# Substitutions in a minibinder against a HicB-like antitoxin

The target is a bacterial HicB-like antitoxin of toxin-antitoxin system domain-containing protein.

Target sequence: MKYLSFEIVIEKEPEDEGYFAYSPTLPGCFSNGKSIEETKRNIREAIKQHIESLRAHGENIPQNNRIVHVEELTFGIPE

Starting binder sequence: MKELYIKQAEEILDALENNLDAFDKALDEFHETVIRTSKDRRLKETADGFYDVTKYMFSAYIEQGGNPEIGDFLRGHILRFISAIKMLR

This is the structural model for those sequences.
């Protein structure tokens, strides 16, 4: 059993009707959904299909070993 | 412009299903239209990634005599982009 890891980013601009997701680890792999949870399921399926196609064509599957930490900090500022 | 992008993406899907000779042209036209006319950086960057992956995988699809696994990927990939266009403002 071989385990592969892929980074994902899920984002939504205020004007969007849903969430957009892509994988920095797999250029050109993307998906979307109406909620964060739906989008997580959809990008997982997109990644699975992308991997299967790369393997069927004999291509290497991109991997990286970096540690990722993302955090949002909030500050109050006097008006 | 969303309606035009969706129409052109649907033409790529139609070419995959019904007229393989038209696929490359439909894909090129869609990509050029999005890059030239969209003001949304996310859409433009996604269109570049979509183009590269789709172009590569279609070449493999033809080379392998219509491998159904690759065909399923291409269909899903195009449908995902159409869905994304509908959600982005």
């Amino acid at each position: 059993m071989k385990y592969l890891s892929f980074e994902i980013v899920i984002e939504k601009e205020p004007e969007d009707e849903g969430y957009f997701a892509y994988s920095p680890t797999l250029p050109g792999c993307f998906s979307n959904g109406k909620s964060i949870e739906e989008t997580k399921r959809n990008i997982r399926e997109a990644i699975k299909q992308h991997i299967e196609s790369l393997r069927a064509h004999g291509e290497n599957i991109p991997q990286n070993n970096r540690i990722v930490h993302v955090e949002e900090l909030t500050f109050g500022i006097p008006e | 412009m969303k309606e035009l992008y969706i129409k052109q993406a649907e033409e790529i899907l139609d070419a995959l299903e019904n007229n393989l000779d038209a696929f490359d042209k439909a894909l090129d036209e869609f990509h050029e239209t999005v890059i030239r006319t969209s003001k949304d950086r996310r859409l433009k960057e996604t269109a570049d990634g979509f183009y590269d992956v789709t172009k590569y995988m279609f070449s493999a699809y033809i080379e392998q005599g219509g491998n159904p696994e690759i065909g399923d990927f291409l269909r899903g990939h195009i449908l995902r982009f159409i869905s994304a266009i509908k959600m982005l403002r």

All complexes described here are computer models, and the binding outcomes are predictions drawn from them, not measurements.

## Arginine 80 to leucine

What happens when arginine 80, in the binder's helix 4, becomes leucine? Predicted affinity decreases relative to the reference, the best design so far, which here is the starting binder.

Arg80 lies against the target's Ser31 and Ala46 and hydrogen-bonds to its Gln49. Leucine touches target Phe30 and Ser31 but no longer reaches Ala46, and it has no polar tip to offer Gln49. Losing that hydrogen bond is a likely cost.

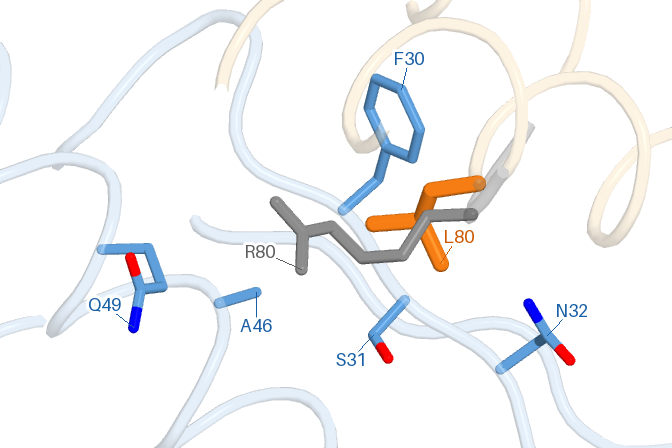
Arginine 80 to leucine, with the old side chain in gray, the new one in orange, and target residues including Phe30, Ser31, Ala46 and Gln49 in blue. Each close-up shows one of several predicted models, with close polar atoms joined by dashes; the text goes by what most predictions agree on, which may be fewer bonds.

## Methionine 87 to tyrosine

How does tyrosine fare in place of methionine 87, at the end of helix 4? This mutant is expected to be a weaker binder than the reference.

Both residues make a backbone hydrogen bond with target Glu17 and lie along target Asn32, Gly33 and Lys34. Tyrosine, however, rests against Glu17 instead of neighboring Gly18. Flexible methionine may follow this surface better than a rigid ring can.

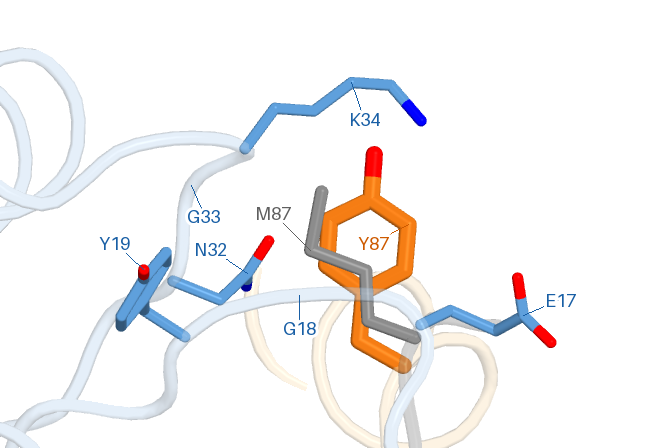
Methionine 87 to tyrosine, near target Glu17, Gly18, Asn32 and Lys34.

## Valine 53 to phenylalanine

What does changing valine 53 to phenylalanine do in helix 3? Predicted affinity stays about the same, so valine remains.

Val53 touches the target's Gly28 and His50. The larger ring keeps His50 and exchanges Gly28 for Leu54 on the target's helix, apparently an even trade.

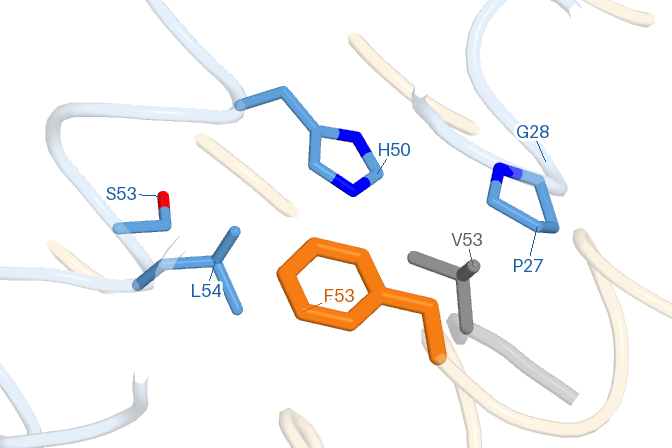
Valine 53 to phenylalanine, with target Gly28, His50 and Leu54.

## Glutamate 69 to serine

Does replacing glutamate 69 with serine in helix 4 make a difference? By the score, the mutant is level with the reference, and it is not adopted.

Glu69 only grazes target Ala56, and serine makes no lasting contact with the target. Removing the charge and shortening the side chain seems to take away little of use.

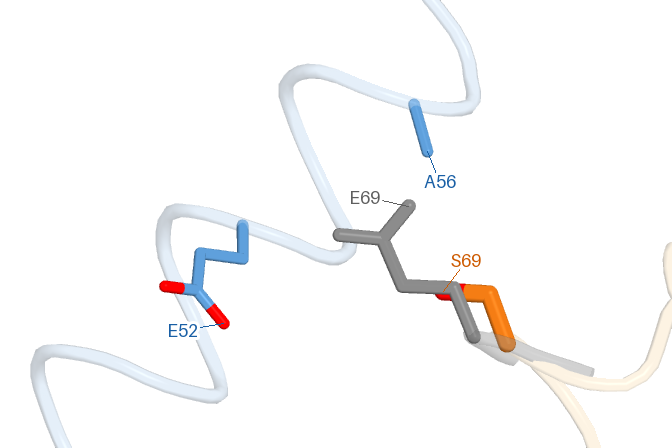
Glutamate 69 to serine, near target Glu52 and Ala56.

## Threonine 46 to leucine

What follows when threonine 46, in helix 3, becomes leucine? The mutant is expected to bind about as well as the reference, which stays in place.

Either side chain sits against Phe20 and Phe30, aromatic residues on the target's strands, so leucine appears to do the same job as threonine. Elsewhere, binder Met57 reaches target Leu54 and binder Gln64 hydrogen-bonds to the backbone of target Ala56, with no net benefit.

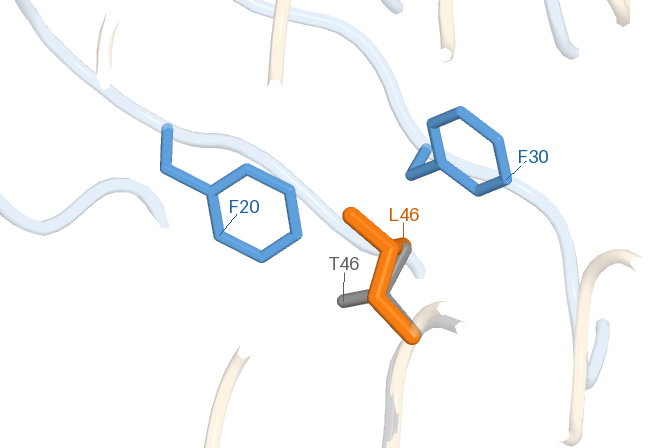
Threonine 46 to leucine, beside target Phe20 and Phe30.

## Arginine 80 to glutamate and arginine 89 to leucine

What if arginine 80 becomes glutamate while arginine 89, at the binder's tail, becomes leucine? The pair is inferior by the score.

Glu80 touches target Phe30 and hydrogen-bonds to Ser31, but gives up the target's Ala46 and Gln49. Leu89 loses the contact with target Glu15 and the backbone hydrogen bond to target Asp16. Binder Val53 and Met87 also shed contacts. The cost cannot be divided between the substitutions, although the Gln49 bond is again missing.

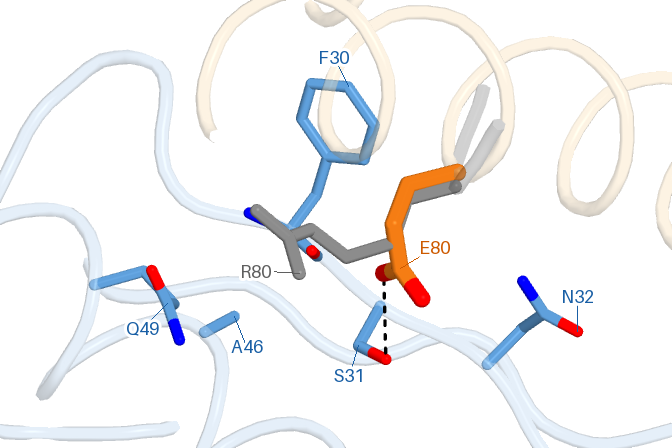
Arginine 80 to glutamate, with target Phe30, Ser31, Ala46 and Gln49.

## Histidine 77 to glutamine

How does the design respond when histidine 77, in helix 4, becomes glutamine? Predicted affinity increases, and this mutant becomes the reference.

His77 leans on target Phe30, whereas Gln77 hydrogen-bonds to the backbone of Gly28 in a target loop. A flexible amide is well suited to reaching a backbone group, which may explain the gain. Binder Val53 loses Gly28, while Met57 gains target Leu54 and Gln64 bonds to the backbone of target Ala56. Those additions also appear with leucine 46, without benefit, making the Gly28 bond the likelier cause.

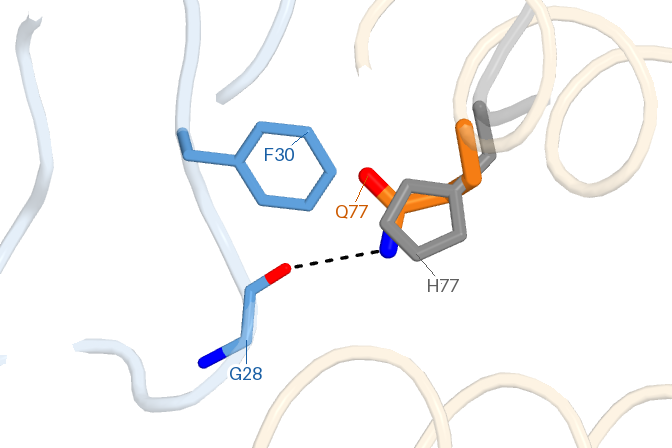
Histidine 77 to glutamine, beside target Gly28 and Phe30.

## Threonine 46 to alanine

With Gln77 carried forward, what is the effect of changing threonine 46 to alanine? A weaker binder is expected.

Alanine only skims target Phe20 and Phe30, which threonine contacts steadily. A new backbone hydrogen bond from binder Asp72 to target Gln49 does not compensate. Since leucine is tolerated here, the position probably needs enough bulk to reach the rings more than it needs a hydroxyl.

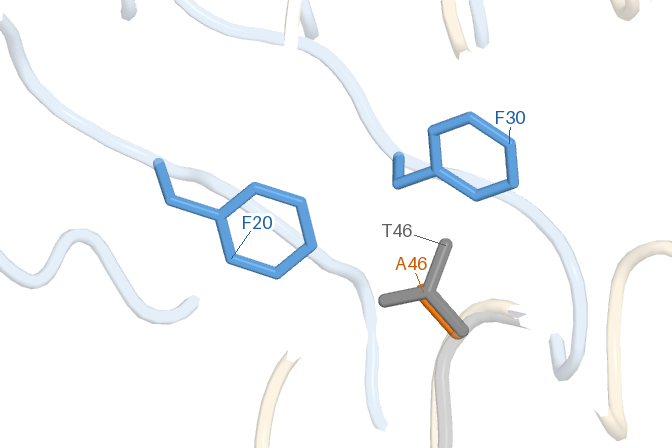
Threonine 46 to alanine, with target Phe20 and Phe30.

## Glutamine 64 to tyrosine and isoleucine 70 to glutamine

What comes of pairing glutamine 64 to tyrosine in helix 3 with isoleucine 70 to glutamine in helix 4? Predicted affinity is essentially unchanged, and neither is kept.

In the reference, both positions engage target Ala56, Gln64 by bonding to its backbone and Ile70 by nonpolar contact. In the mutant, both lie against target His57, and Gln70 also hydrogen-bonds to it. The two arrangements may be of similar value, or opposing effects may cancel.

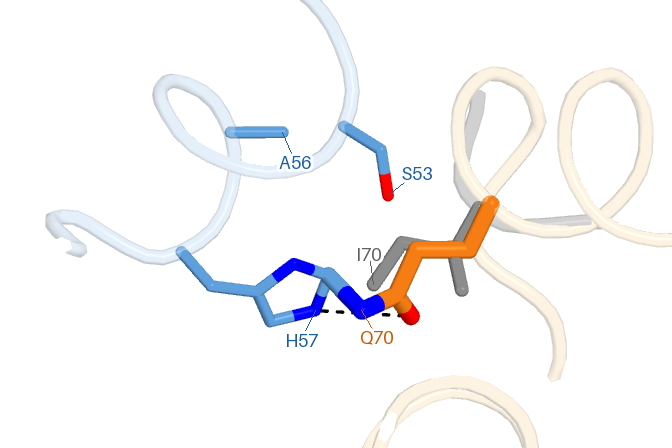
Isoleucine 70 to glutamine, near target Ser53, Ala56 and His57.

## Phenylalanine 81 to arginine

How does arginine compare with phenylalanine at position 81 of helix 4? The mutant is far inferior by the score.

Phe81 rests against target Phe30. With arginine, the model cannot place the binder reliably, so there are no new contacts to interpret. A plausible reading is that a charged group is poorly tolerated where aromatic rings meet, because burying it means stripping away its water.

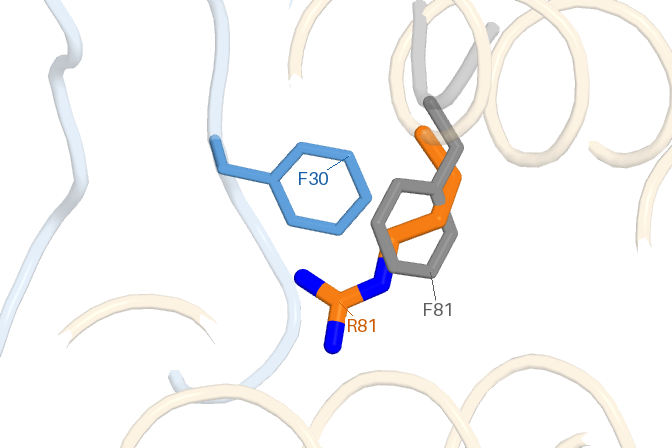
Phenylalanine 81 to arginine, with target Phe30.

## Phenylalanine 73 to glutamine and arginine 89 to tyrosine

What happens when phenylalanine 73, in helix 4, becomes glutamine and arginine 89 becomes tyrosine? Predicted affinity decreases sharply.

Phe73 spans Gln49, His50 and Ser53 on the target's helix, and glutamine retains only Ser53. Binder Met57 loses target Ser53 and Leu54, and binder Arg42 loses target Glu13, though Ile70 gains target His57. Tyr89 preserves the backbone hydrogen bond to target Asp16. Suspicion therefore falls on the missing ring at 73, but this pair does not isolate it.

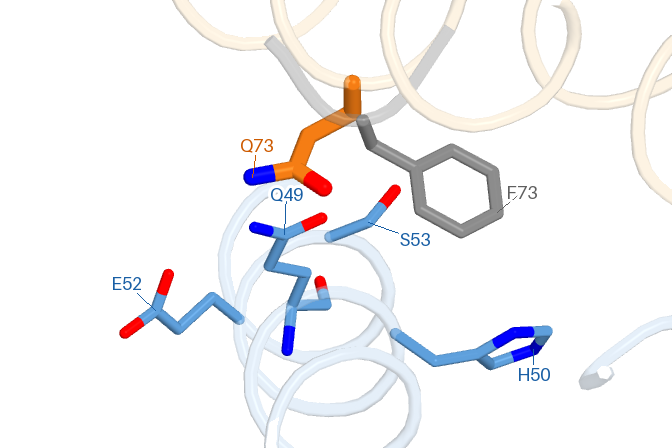
Phenylalanine 73 to glutamine, beside target Gln49, His50 and Ser53.

## Aspartate 72 to histidine

Where does changing aspartate 72 to histidine, in helix 4, leave the design? It roughly ties with the reference by the score, and aspartate stays.

Asp72 only brushes target Gln49, while histidine lies against it and forms a hydrogen bond. The contacts do not explain why this brings no gain.

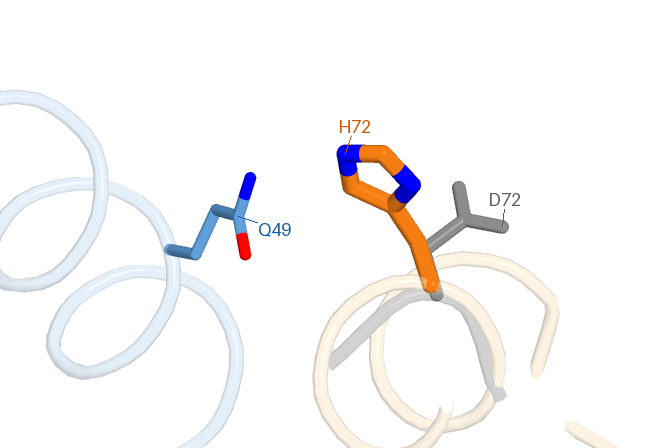
Aspartate 72 to histidine, next to target Gln49.

## Arginine 80 to methionine

What does methionine do in place of arginine 80? This mutant is expected to be a much weaker binder.

Methionine keeps the contacts that Arg80 makes in this reference with target Phe30, Ser31 and Ala46, but lacks the hydrogen bond to Gln49. Binder Arg42, Met57 and Gln64 also lose contacts. Leucine, glutamate and methionine all forfeit the Gln49 bond, which suggests that arginine's charged, hydrogen-donating tip matters beyond the packing of its stem.

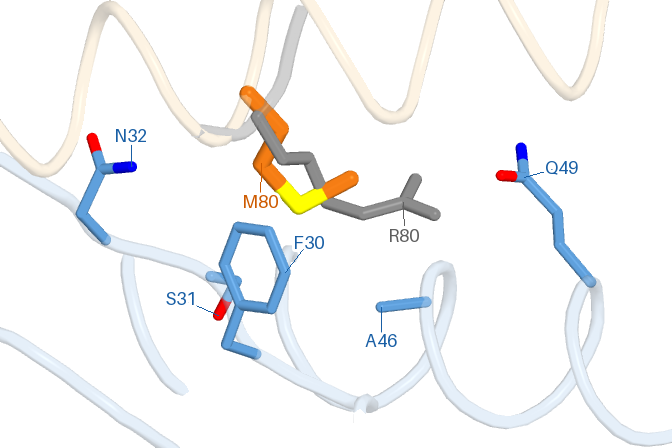
Arginine 80 to methionine, with target Phe30, Ser31, Ala46 and Gln49.

## Glutamate 69 to valine and alanine 84 to valine

What results when glutamate 69 and alanine 84, toward opposite ends of helix 4, both become valine? The mutant is superior by the score and takes over as the reference.

Val69 settles against target Glu52 and Ala56, which glutamate only grazes, and removes a negative charge near Glu52. Ala84 touches target Phe20 and makes a backbone hydrogen bond to target Asn32, whereas Val84 fits against Phe20, Phe30 and Asn32. A backbone bond to Asn32 now comes from binder Ser83. Binder Met87 adds packing with target Glu17, while Met57 loses target Leu54 and Arg89 loses its bond to target Asp16.

Fuller nonpolar packing probably helps, but neither valine can be credited alone.

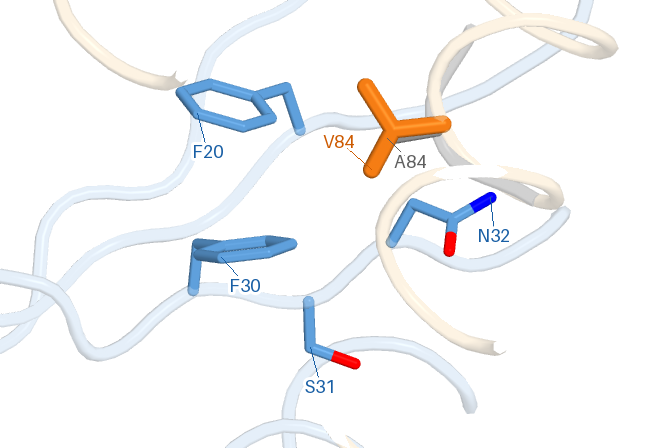
Alanine 84 to valine, among target Phe20, Phe30 and Asn32.

## Serine 59 to glycine

With both valines carried forward, how does serine 59 to glycine in helix 3 fare? Predicted affinity holds steady, and the reference stands.

Neither residue is in sustained contact with the target. Glycine can destabilize a helix, but no such penalty shows in this prediction.

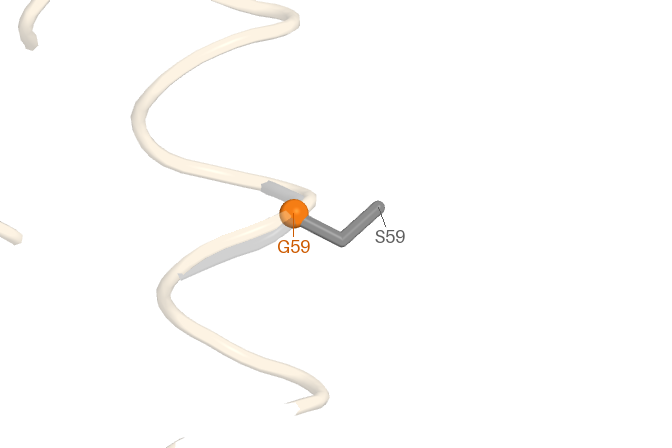
Serine 59 to glycine, with no target residue close enough to be drawn.

## Phenylalanine 73 to proline

What is the effect of changing phenylalanine 73 to proline? A far weaker binder is expected.

Proline keeps target Gln49 but loses His50 and Ser53. Binder Val69 parts from target Glu52 and Ala56, and binder Tyr56 loses its hydrogen bond to target Glu59, although Gln77 picks up target Phe30. This substitution isolates position 73 as sensitive. Because proline also disrupts helical hydrogen bonding, the cost may reflect both the lost ring and a distorted helix.

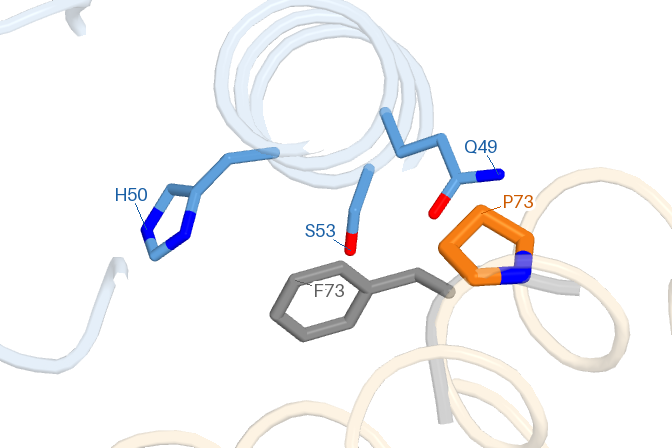
Phenylalanine 73 to proline, with target Gln49, His50 and Ser53.

## Alanine 60 to serine and phenylalanine 73 to valine

How does alanine 60 to serine, in helix 3, combine with phenylalanine 73 to valine? By the score, the mutant is greatly inferior.

Ser60 keeps alanine's contact with target His57 and adds a hydrogen bond to it. Val73 reaches target Gln49 and Ser53 but not His50. Binder Val69 again loses its partners, and Ser83 loses its backbone bond to target Asn32. Serine's share is unknown, but every replacement of Phe73 loses His50 and accompanies a large drop, pointing to a need for the broad ring.

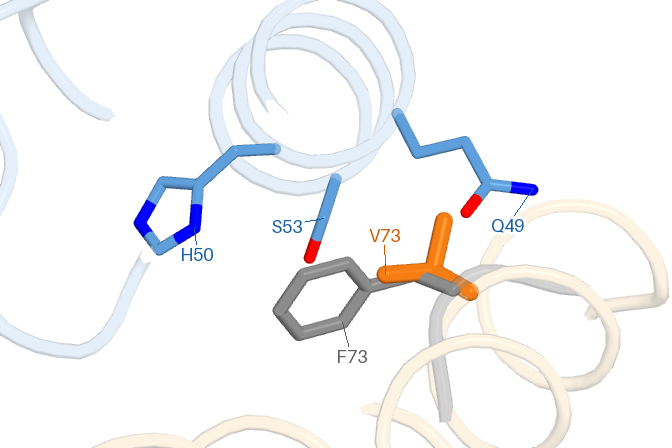
Phenylalanine 73 to valine, near target Gln49, His50 and Ser53.

## Tyrosine 56 to proline and isoleucine 70 to leucine

What if tyrosine 56, in helix 3, becomes proline while isoleucine 70 becomes leucine? Expected binding is about the same, and the reference is retained.

Tyr56 contacts target His57 and Glu59 and hydrogen-bonds to the latter, whereas proline scarcely reaches His57. Leu70 keeps target Ala56 and adds Ser53, and binder Met57 gains His57. These additions might offset the loss, but the contacts do not explain why a proline within the helix is tolerated.

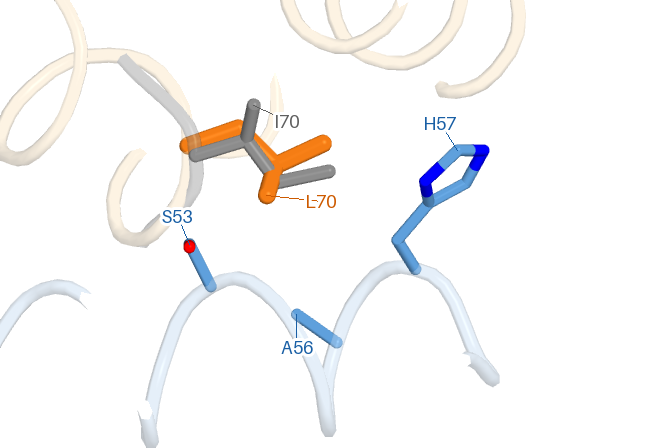
Isoleucine 70 to leucine, beside target Ser53, Ala56 and His57.

## The best design and what the target favors

The best design of the series carries histidine 77 to glutamine, glutamate 69 to valine and alanine 84 to valine. It is far superior to the starting binder by the score, and its interface is modeled with confidence.

Final binder sequence: MKELYIKQAEEILDALENNLDAFDKALDEFHETVIRTSKDRRLKETADGFYDVTKYMFSAYIEQGGNPVIGDFLRGQILRFISVIKMLR

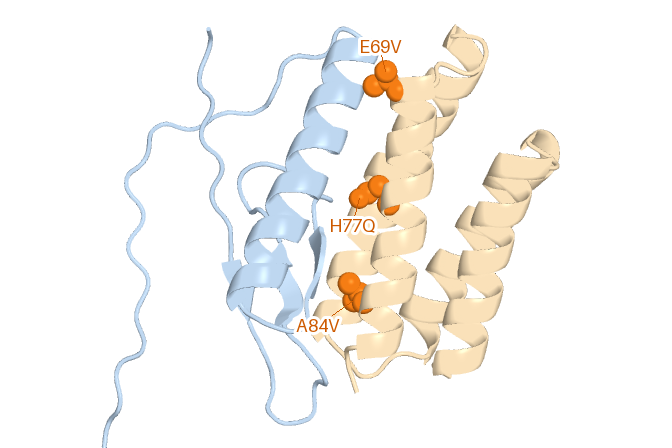
The whole final complex, with the target in pale blue, the binder in pale orange, and the side chains that differ from the start as orange spheres.

The predictions favor nonpolar cover for Phe20 and Phe30 on the target's strands. In the binder, this means phenylalanine at 81, supported by the unvaried Phe50, and threonine or leucine at 46. Valine at 84 extends this cover and is favored together with valine at 69, which meets the target's helix.

Along that helix, the predictions favor a broad aromatic ring at binder position 73, spanning target Gln49, His50 and Ser53, and arginine at 80 to bond with Gln49. At the target's loops, they prefer glutamine at 77 for the Gly28 backbone and methionine over tyrosine at 87.

They disfavor putting arginine at 81, shrinking 46 to alanine, removing the ring at 73, or making 80 nonpolar or acidic. Binder positions 53, 56, 59, 64, 70 and 72 appear more forgiving of the substitutions tried, some only in pairs, and an added contact there does not by itself raise predicted affinity.